# Designing a minibinder for sunflower 3-hydroxyisobutyryl-CoA hydrolase

The target is 3-hydroxyisobutyryl-CoA hydrolase from Helianthus annuus.

Target sequence: MTRLDMINQCFCGESCEEILFSLEHLATQVQEKWVIDAITSMKSANPLGLKIFLRTIREGRSKNIEQCLETEYIAISNLIAGKISHNYYEGARAMLIDKDKKPQWVPSKLEDVTEEMVAKCFSRSFTEDDDWLPLQLPTKTSGTHVGASKL

Starting binder: MFEFFKNMSKEEIIEFLKEEIKRGYVSFLFTVEEYMIILLSSFSEEEKKEILKNKEKNKKKIIKILKKIITELASSL

A model of the two together, with the target as the first chain:
Amino acid sequence: MTRLDMINQCFCGESCEEILFSLEHLATQVQEKWVIDAITSMKSANPLGLKIFLRTIREGRSKNIEQCLETEYIAISNLIAGKISHNYYEGARAMLIDKDKKPQWVPSKLEDVTEEMVAKCFSRSFTEDDDWLPLQLPTKTSGTHVGASKL
Amino acid sequence: MFEFFKNMSKEEIIEFLKEEIKRGYVSFLFTVEEYMIILLSSFSEEEKKEILKNKEKNKKKIIKILKKIITELASSL
Repeated sequence: MTRLDMINQCFCGESCEEILFSLEHLATQVQEKWVIDAITSMKSANPLGLKIFLRTIREGRSKNIEQCLETEYIAISNLIAGKISHNYYEGARAMLIDKDKKPQWVPSKLEDVTEEMVAKCFSRSFTEDDDWLPLQLPTKTSGTHVGASKL
Repeated sequence: MFEFFKNMSKEEIIEFLKEEIKRGYVSFLFTVEEYMIILLSSFSEEEKKEILKNKEKNKKKIIKILKKIITELASSL
């Protein structure tokens, strides 16, 4: 079985939890460093971030690059605003400021990340402060647009 | 990946991201904590500490930088 075949089998799962389970099962069958590294990486990562990541990849399959960039802008903006958690700042604290490399995620477990939390990251809600208006991206050679919504 | 970015300038990071997009690694590289590293890369250590201490005061500044980076990436396509 090739490395690509193993990757496709593990990462076809419906959820982050299923993907991690598949990787752990594979690790009992093969002695591959990349499998161990993937498991270690997923277990240490921001659990909310993993679920946002998976949703963005899956939805991105039906989007052009401008739509994907707008989606990332929305998600990152909501995370920076602290609407769901402060994990974005905790990551920066652990890696850039205190440099202890021991971020304390909230929630700390994948199973504690709810669908409501993930959906909130992609919300296009505006505050009283219109500085949050959706990004209007330039359109050049591609015929595909992601426009700003009406007021 | 995280260690990779901390010694790069903002311009070097943008060029790296353009190459990843060309390779078909689309969209989600930047929704995780590494994006905060990119967003804070031009600030001094003192400024980073102030930003983390006063999140509500500084969130708009960070979002304005995010807008600039994404707009620049989009215009390069």

Every structure and effect described here is a computed prediction, and none rests on a binding measurement.

## The binder's helices

What happens when the binder's glutamate 33 mutates to tyrosine and lysine 67 to leucine? The candidate is predicted to bind worse than the starting design, which remains the reference. Glu33 lies against target Gly91, while Lys67 touches target Tyr73 and Leu135 and hydrogen-bonds to the Asp131 backbone. Leucine cannot supply that bond, but without a reliable pose the cause is uncertain.

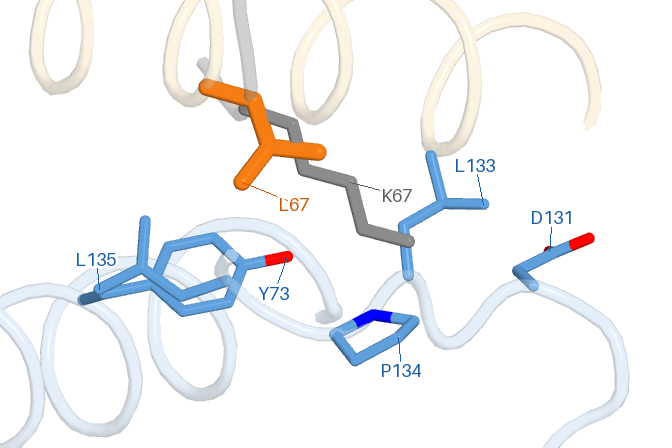
Lysine 67 to leucine near target Tyr73, Asp131 and Leu135, with the old side chain gray, the new orange and target residues blue. In every panel, a dashed line is a polar contact in that particular model; the text follows the consensus of the predictions, so the two can differ.

What about glutamate 33, isoleucine 63 and isoleucine 70 each to leucine, plus leucine 39 to tryptophan? The predicted effect is strongly negative. In the reference, both helix 5 isoleucines rest on target Tyr73, and Leu39 grazes target Ile80. Altered shapes may spoil this fit, though the candidate yields no dependable pose to check.

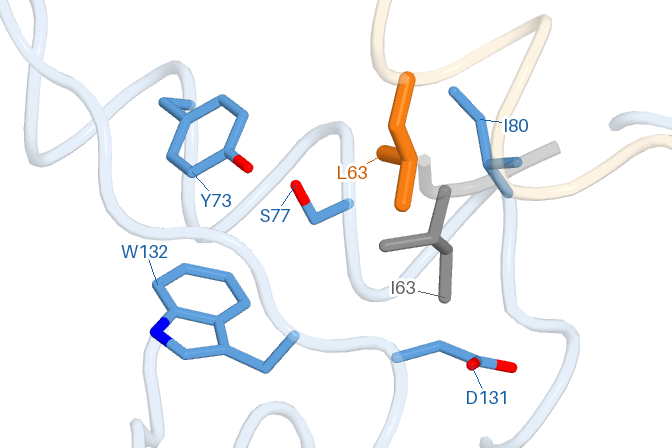
Isoleucine 63 to leucine beside target Tyr73, Ser77 and Ile80.

How does the binder respond to glutamate 3 to tryptophan, tyrosine 35 to isoleucine, methionine 36 to phenylalanine and leucine 52 to lysine? It is predicted to bind far worse and cannot be placed with confidence. The mutations remove a salt bridge to target Lys101, reshape the side chains meeting target Tyr88, and put charge where leucine met target Tyr89, Ala92 and Ile97. Any could contribute.

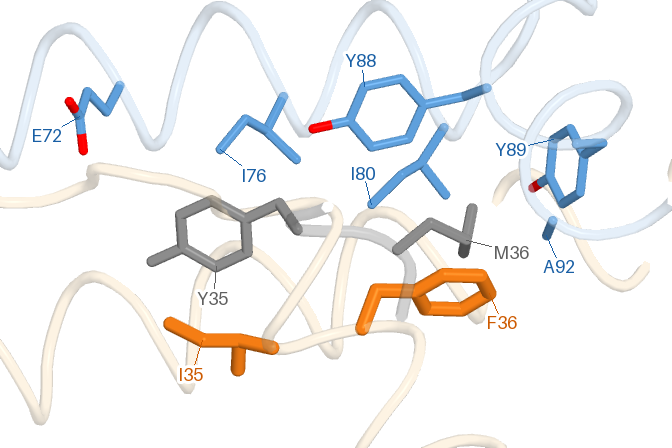
Methionine 36 to phenylalanine and tyrosine 35 to isoleucine, overlaid on the earlier pose near target Ile76, Tyr88 and Ala92.

What does leucine 40 to tyrosine do? It is predicted to be neutral, so the reference stands. Leucine only brushes target Leu96, whereas the larger ring covers target Tyr88, Ala92 and Leu96. The binder also shifts, gaining other contacts but losing its salt bridge to target Lys101 and a backbone hydrogen bond to target Glu72. These changes may cancel.

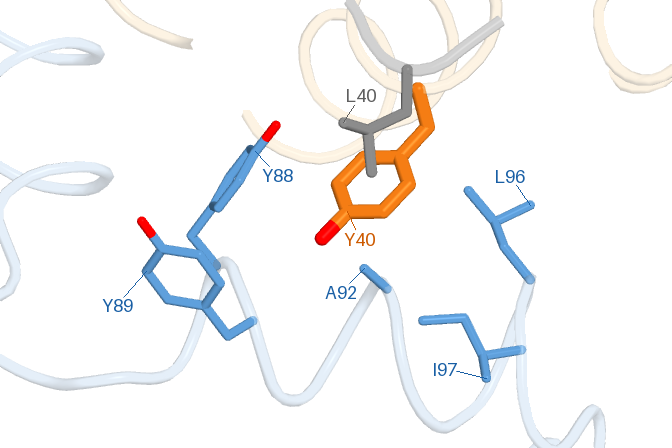
Leucine 40 to tyrosine beside target Tyr88, Ala92 and Leu96.

## The loop before helix 3 and the flanking helices

How do serine 27 to lysine and lysine 55 to proline fare? They are predicted to be beneficial, and this candidate becomes the reference. Lys27 reaches target Ile65, beyond serine's faint contacts. Pro55 keeps the contact with target Tyr89, and proline may steady the start of helix 5. The binder shifts much as it does with Tyr40, so that movement alone seems insufficient to explain the gain.

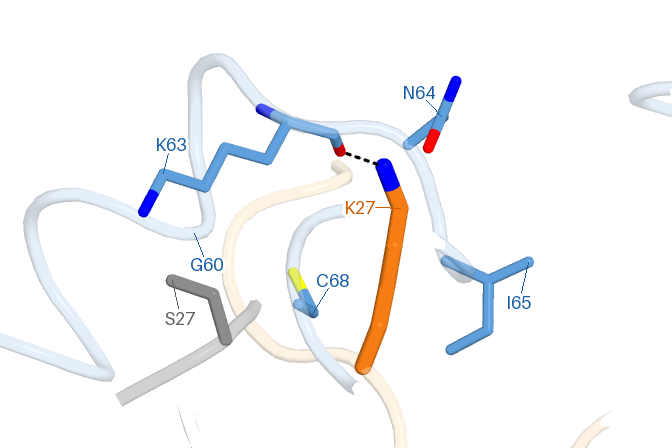
Serine 27 to lysine near target Gly60, Lys63 and Ile65, with the old binder overlaid on the new pose.

What follows from tyrosine 25 to serine, leucine 39 to tyrosine, isoleucine 70 to phenylalanine and alanine 74 to tryptophan? Together they are predicted to diminish binding sharply. Trp74 spreads over target Leu137, Pro138 and Lys140, and Phe70 adds target Glu72. However, position 25 loses its backbone hydrogen bond to target Arg61, Tyr39 barely engages, and the shifted binder loses contacts around target Ser77, Ile80 and Tyr89. Added bulk may displace useful packing.

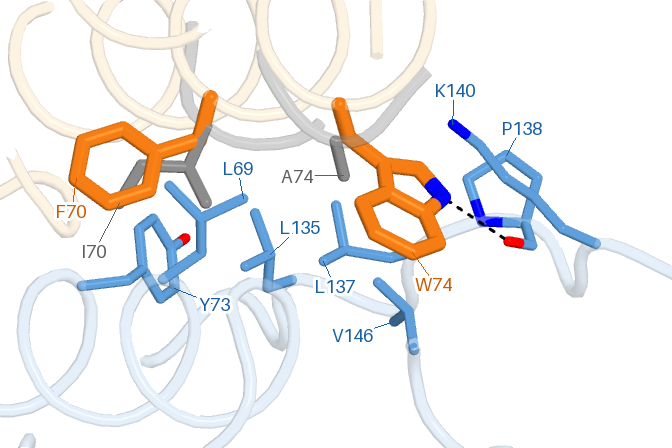
Alanine 74 to tryptophan and isoleucine 70 to phenylalanine near target Leu69, Tyr73, Leu137 and Pro138.

Suppose lysine 27 returns to serine, with methionine 36 to leucine? The pair is predicted to be strongly deleterious. Ser27 gives up target Ile65. As the pose moves, Leu36 keeps target Tyr88 and Ala92 but misses Gly91, Met95 and Leu96, which the longer, flexible methionine reaches.

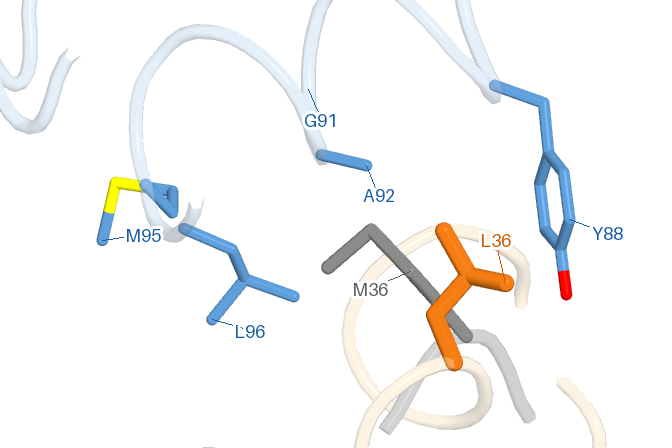
Methionine 36 to leucine among target Tyr88, Gly91, Ala92, Met95 and Leu96.

## Around target Ile97 and Tyr89

What is the effect of lysine 6 to arginine with lysine 49 to aspartate? The predicted effect is negative. Position 6 has no lasting target contact either way. Lys49 leans on target Ile97, which the short aspartate hardly reaches, suggesting that lysine's hydrocarbon stem is useful here.

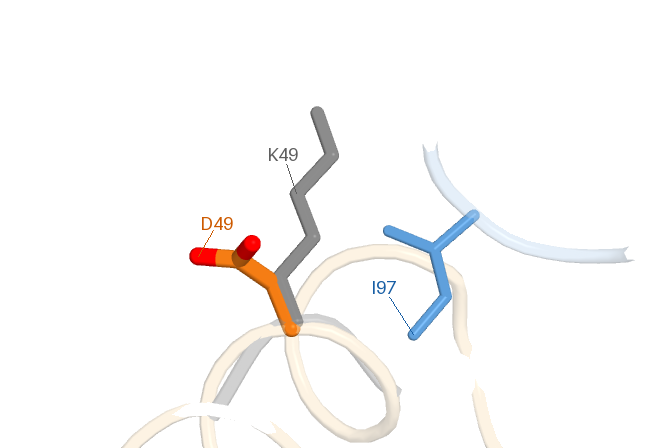
Lysine 49 to aspartate beside target Ile97.

And methionine 1 to glutamate with isoleucine 62 to leucine? This candidate is predicted to bind much worse. Leu62 keeps target Ile80 and adds Tyr89, but Glu1 abandons methionine's hydrophobic contacts with target Leu50 and Phe53. The pose also shifts, separating binder Ile51 from target Tyr89. These losses may outweigh the added contact.

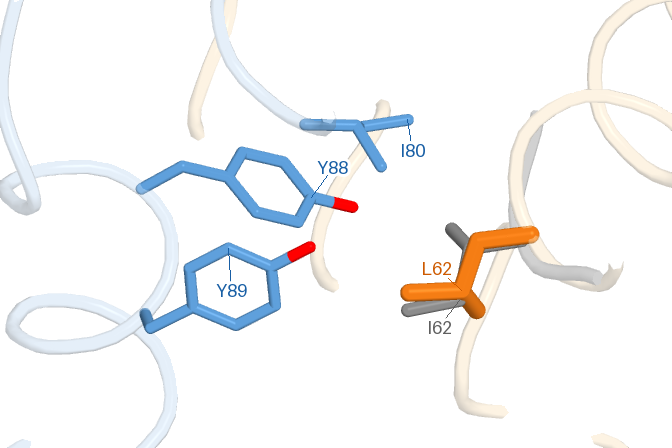
Isoleucine 62 to leucine near target Ile80, Tyr88 and Tyr89.

How does lysine 48 to glutamate fare alone? It is predicted to diminish binding greatly, leaving no trustworthy pose. Like its neighbor in helix 4, Lys48 rests against target Ile97. A shorter, negatively charged side chain may suit that hydrophobic spot poorly, although this contact hardly explains so large an effect.

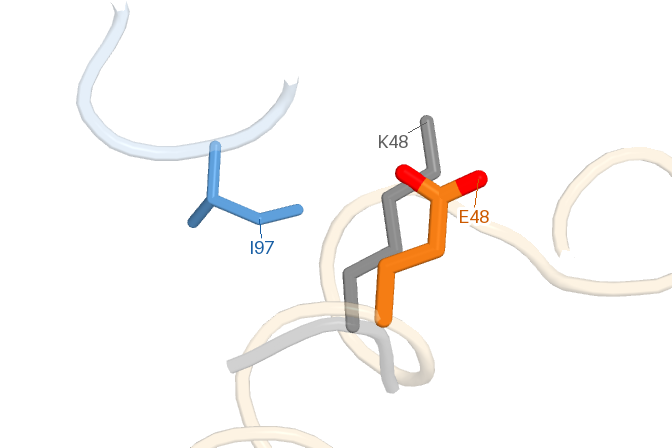
Lysine 48 to glutamate beside target Ile97.

What about isoleucine 62 to glutamine? The mutation is predicted to boost binding and joins the reference. Glutamine preserves the contact with target Ile80, while its amide hydrogen-bonds to target Tyr88 and Tyr89, which isoleucine cannot do. Binder Glu33 also gains a hydrogen bond to target Asn46. The site appears to reward a nonpolar stem with a polar tip.

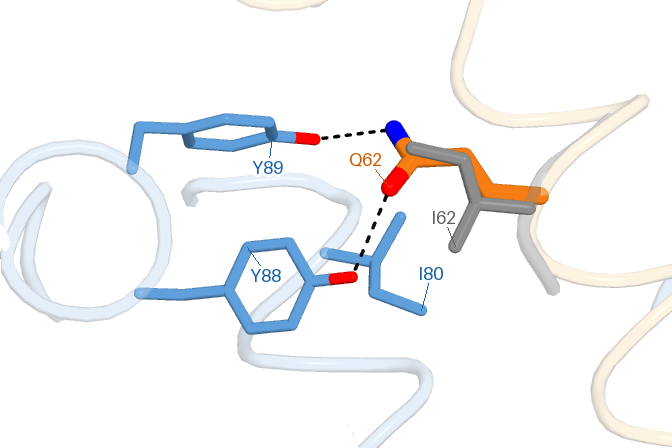
Isoleucine 62 to glutamine beside target Ile80, Tyr88 and Tyr89.

What if glutamate 56 to lysine accompanies glutamine 62 to methionine? The predicted effect is heavily negative. Met62 touches target Ile80 and Tyr89 but loses the hydrogen bonds to the tyrosines, and binder Glu33 lets go of target Asn46. This fits a preference for glutamine, although Lys56, which loses a faint contact with target Ala81, may share responsibility.

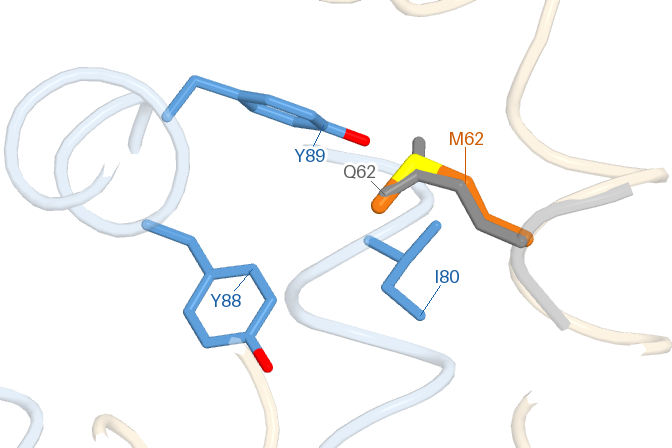
Glutamine 62 to methionine beside target Ile80, Tyr88 and Tyr89.

## The face around target Glu72, Tyr73 and Tyr88

How do tyrosine 35 to histidine, glutamate 56 to tryptophan, leucine 66 to phenylalanine and lysine 67 to tyrosine combine? They are predicted to be highly deleterious. His35 retains the hydrogen bond to target Glu72, Phe66 stays on target Tyr73 and Ile76, and Trp56 finds no stable partner. Tyr67 trades a hydrogen bond to the target backbone at Pro134 for one at Gln136. These modest changes leave the drop largely unexplained.

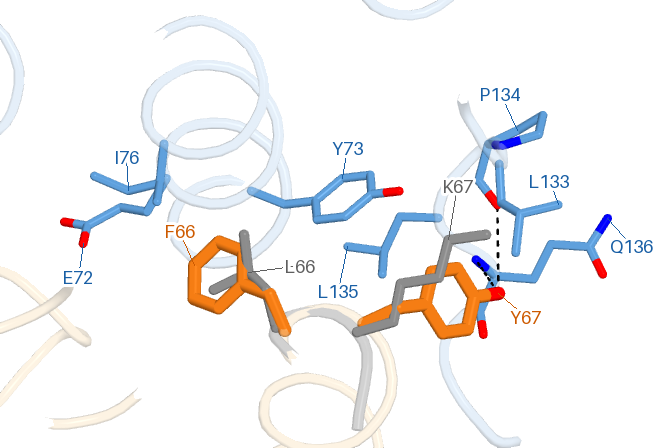
Lysine 67 to tyrosine and leucine 66 to phenylalanine near target Tyr73, Ile76, Pro134 and Gln136.

With Gln62 present, what do lysine 27 to serine and methionine 36 to leucine do? The candidate is predicted to bind worse. Here Leu36 keeps methionine's partners, whereas Ser27 forfeits lysine's hydrogen bonds to target His145 and the Lys63 backbone. Position 27 is the likelier cause, though neither mutation is tested alone.

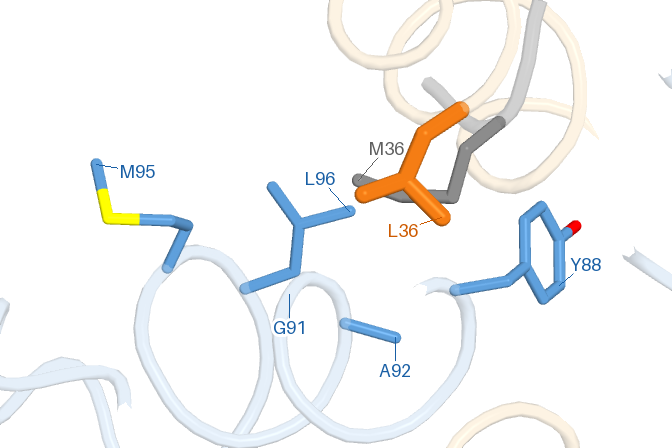
Methionine 36 to leucine near target Tyr88, Gly91, Ala92 and Leu96.

What comes of phenylalanine 28 to glycine, leucine 52 to valine, isoleucine 70 to glutamine and threonine 71 to glutamate? The predicted effect is positive, and all four enter the reference. Gln70 still lies against target Tyr73 and Leu135 and adds a hydrogen bond to the Leu69 backbone. Glu71 bonds to the target's Gln136 backbone, where threonine only skimmed nearby residues. Gly28 largely releases target Phe53 and Ile57, and Val52 keeps only target Ile97, but the shifted pose brings binder Leu29 onto target Ile65 and Glu72. No single mutation can be credited.

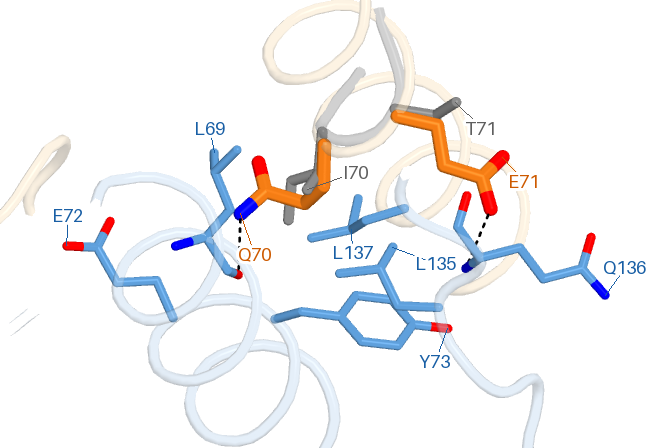
Isoleucine 70 to glutamine and threonine 71 to glutamate near target Leu69, Tyr73, Leu135 and Gln136.

Do phenylalanine 30 to leucine and isoleucine 37 to valine matter? They are predicted to be neutral and are not kept. Position 30 bonds to target Glu72 through its backbone, which either residue provides, and position 37 only grazes target Leu96. Neither side chain seems to carry much of the interface.

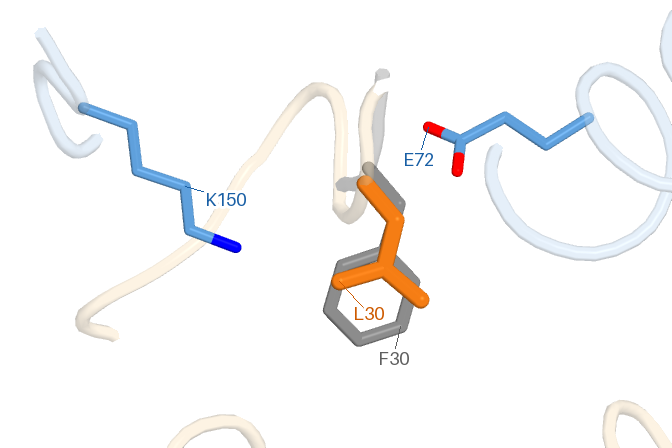
Phenylalanine 30 to leucine near target Glu72 and Lys150.

What does isoleucine 63 to serine do? It is predicted to be severely deleterious, and no credible pose emerges. Ile63 sits among target Tyr73, Ser77 and Ile80. Small, polar serine probably leaves this largely hydrophobic patch unfilled.

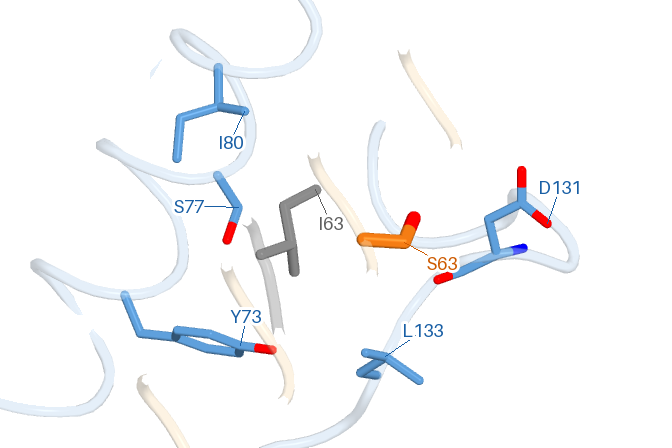
Isoleucine 63 to serine, overlaid on the earlier pose near target Tyr73, Ser77 and Ile80.

## What the target favors

The best design carries Lys27, Gly28, Val52, Pro55, Gln62, Gln70 and Glu71. It is predicted to bind far better than the start, with a confidently modelled interface.

Final binder: MFEFFKNMSKEEIIEFLKEEIKRGYVKGLFTVEEYMIILLSSFSEEEKKEIVKNPEKNKKKQIKILKKIQEELASSL

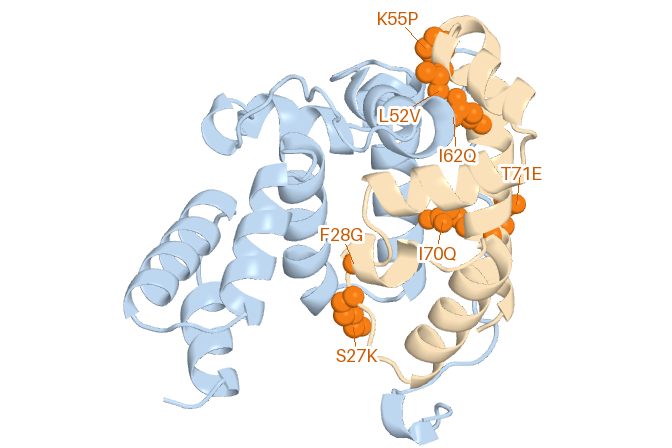
The final complex, with the target pale blue, the binder pale orange and side chains that differ from the start as orange spheres.

The predictions favor a hydrophobic center with hydrogen bonds around it. Single mutations give the clearest support to binder Ile63 against target Tyr73 and Ile80, Gln62 bonding to target Tyr88 and Tyr89, and Lys48 beside target Ile97. Grouped mutations suggest, less firmly, long side chains at binder positions 27 and 49, methionine at 36, and polar groups at 70 and 71 that reach the target backbone. The binder's loop backbone also bonds to target Glu72, while positions 30, 37 and 40 tolerate the substitutions tried.

The predictions argue against a small polar residue at 63, acids at 48 or 49, purely hydrophobic residues at 62, and several new aromatic rings at once.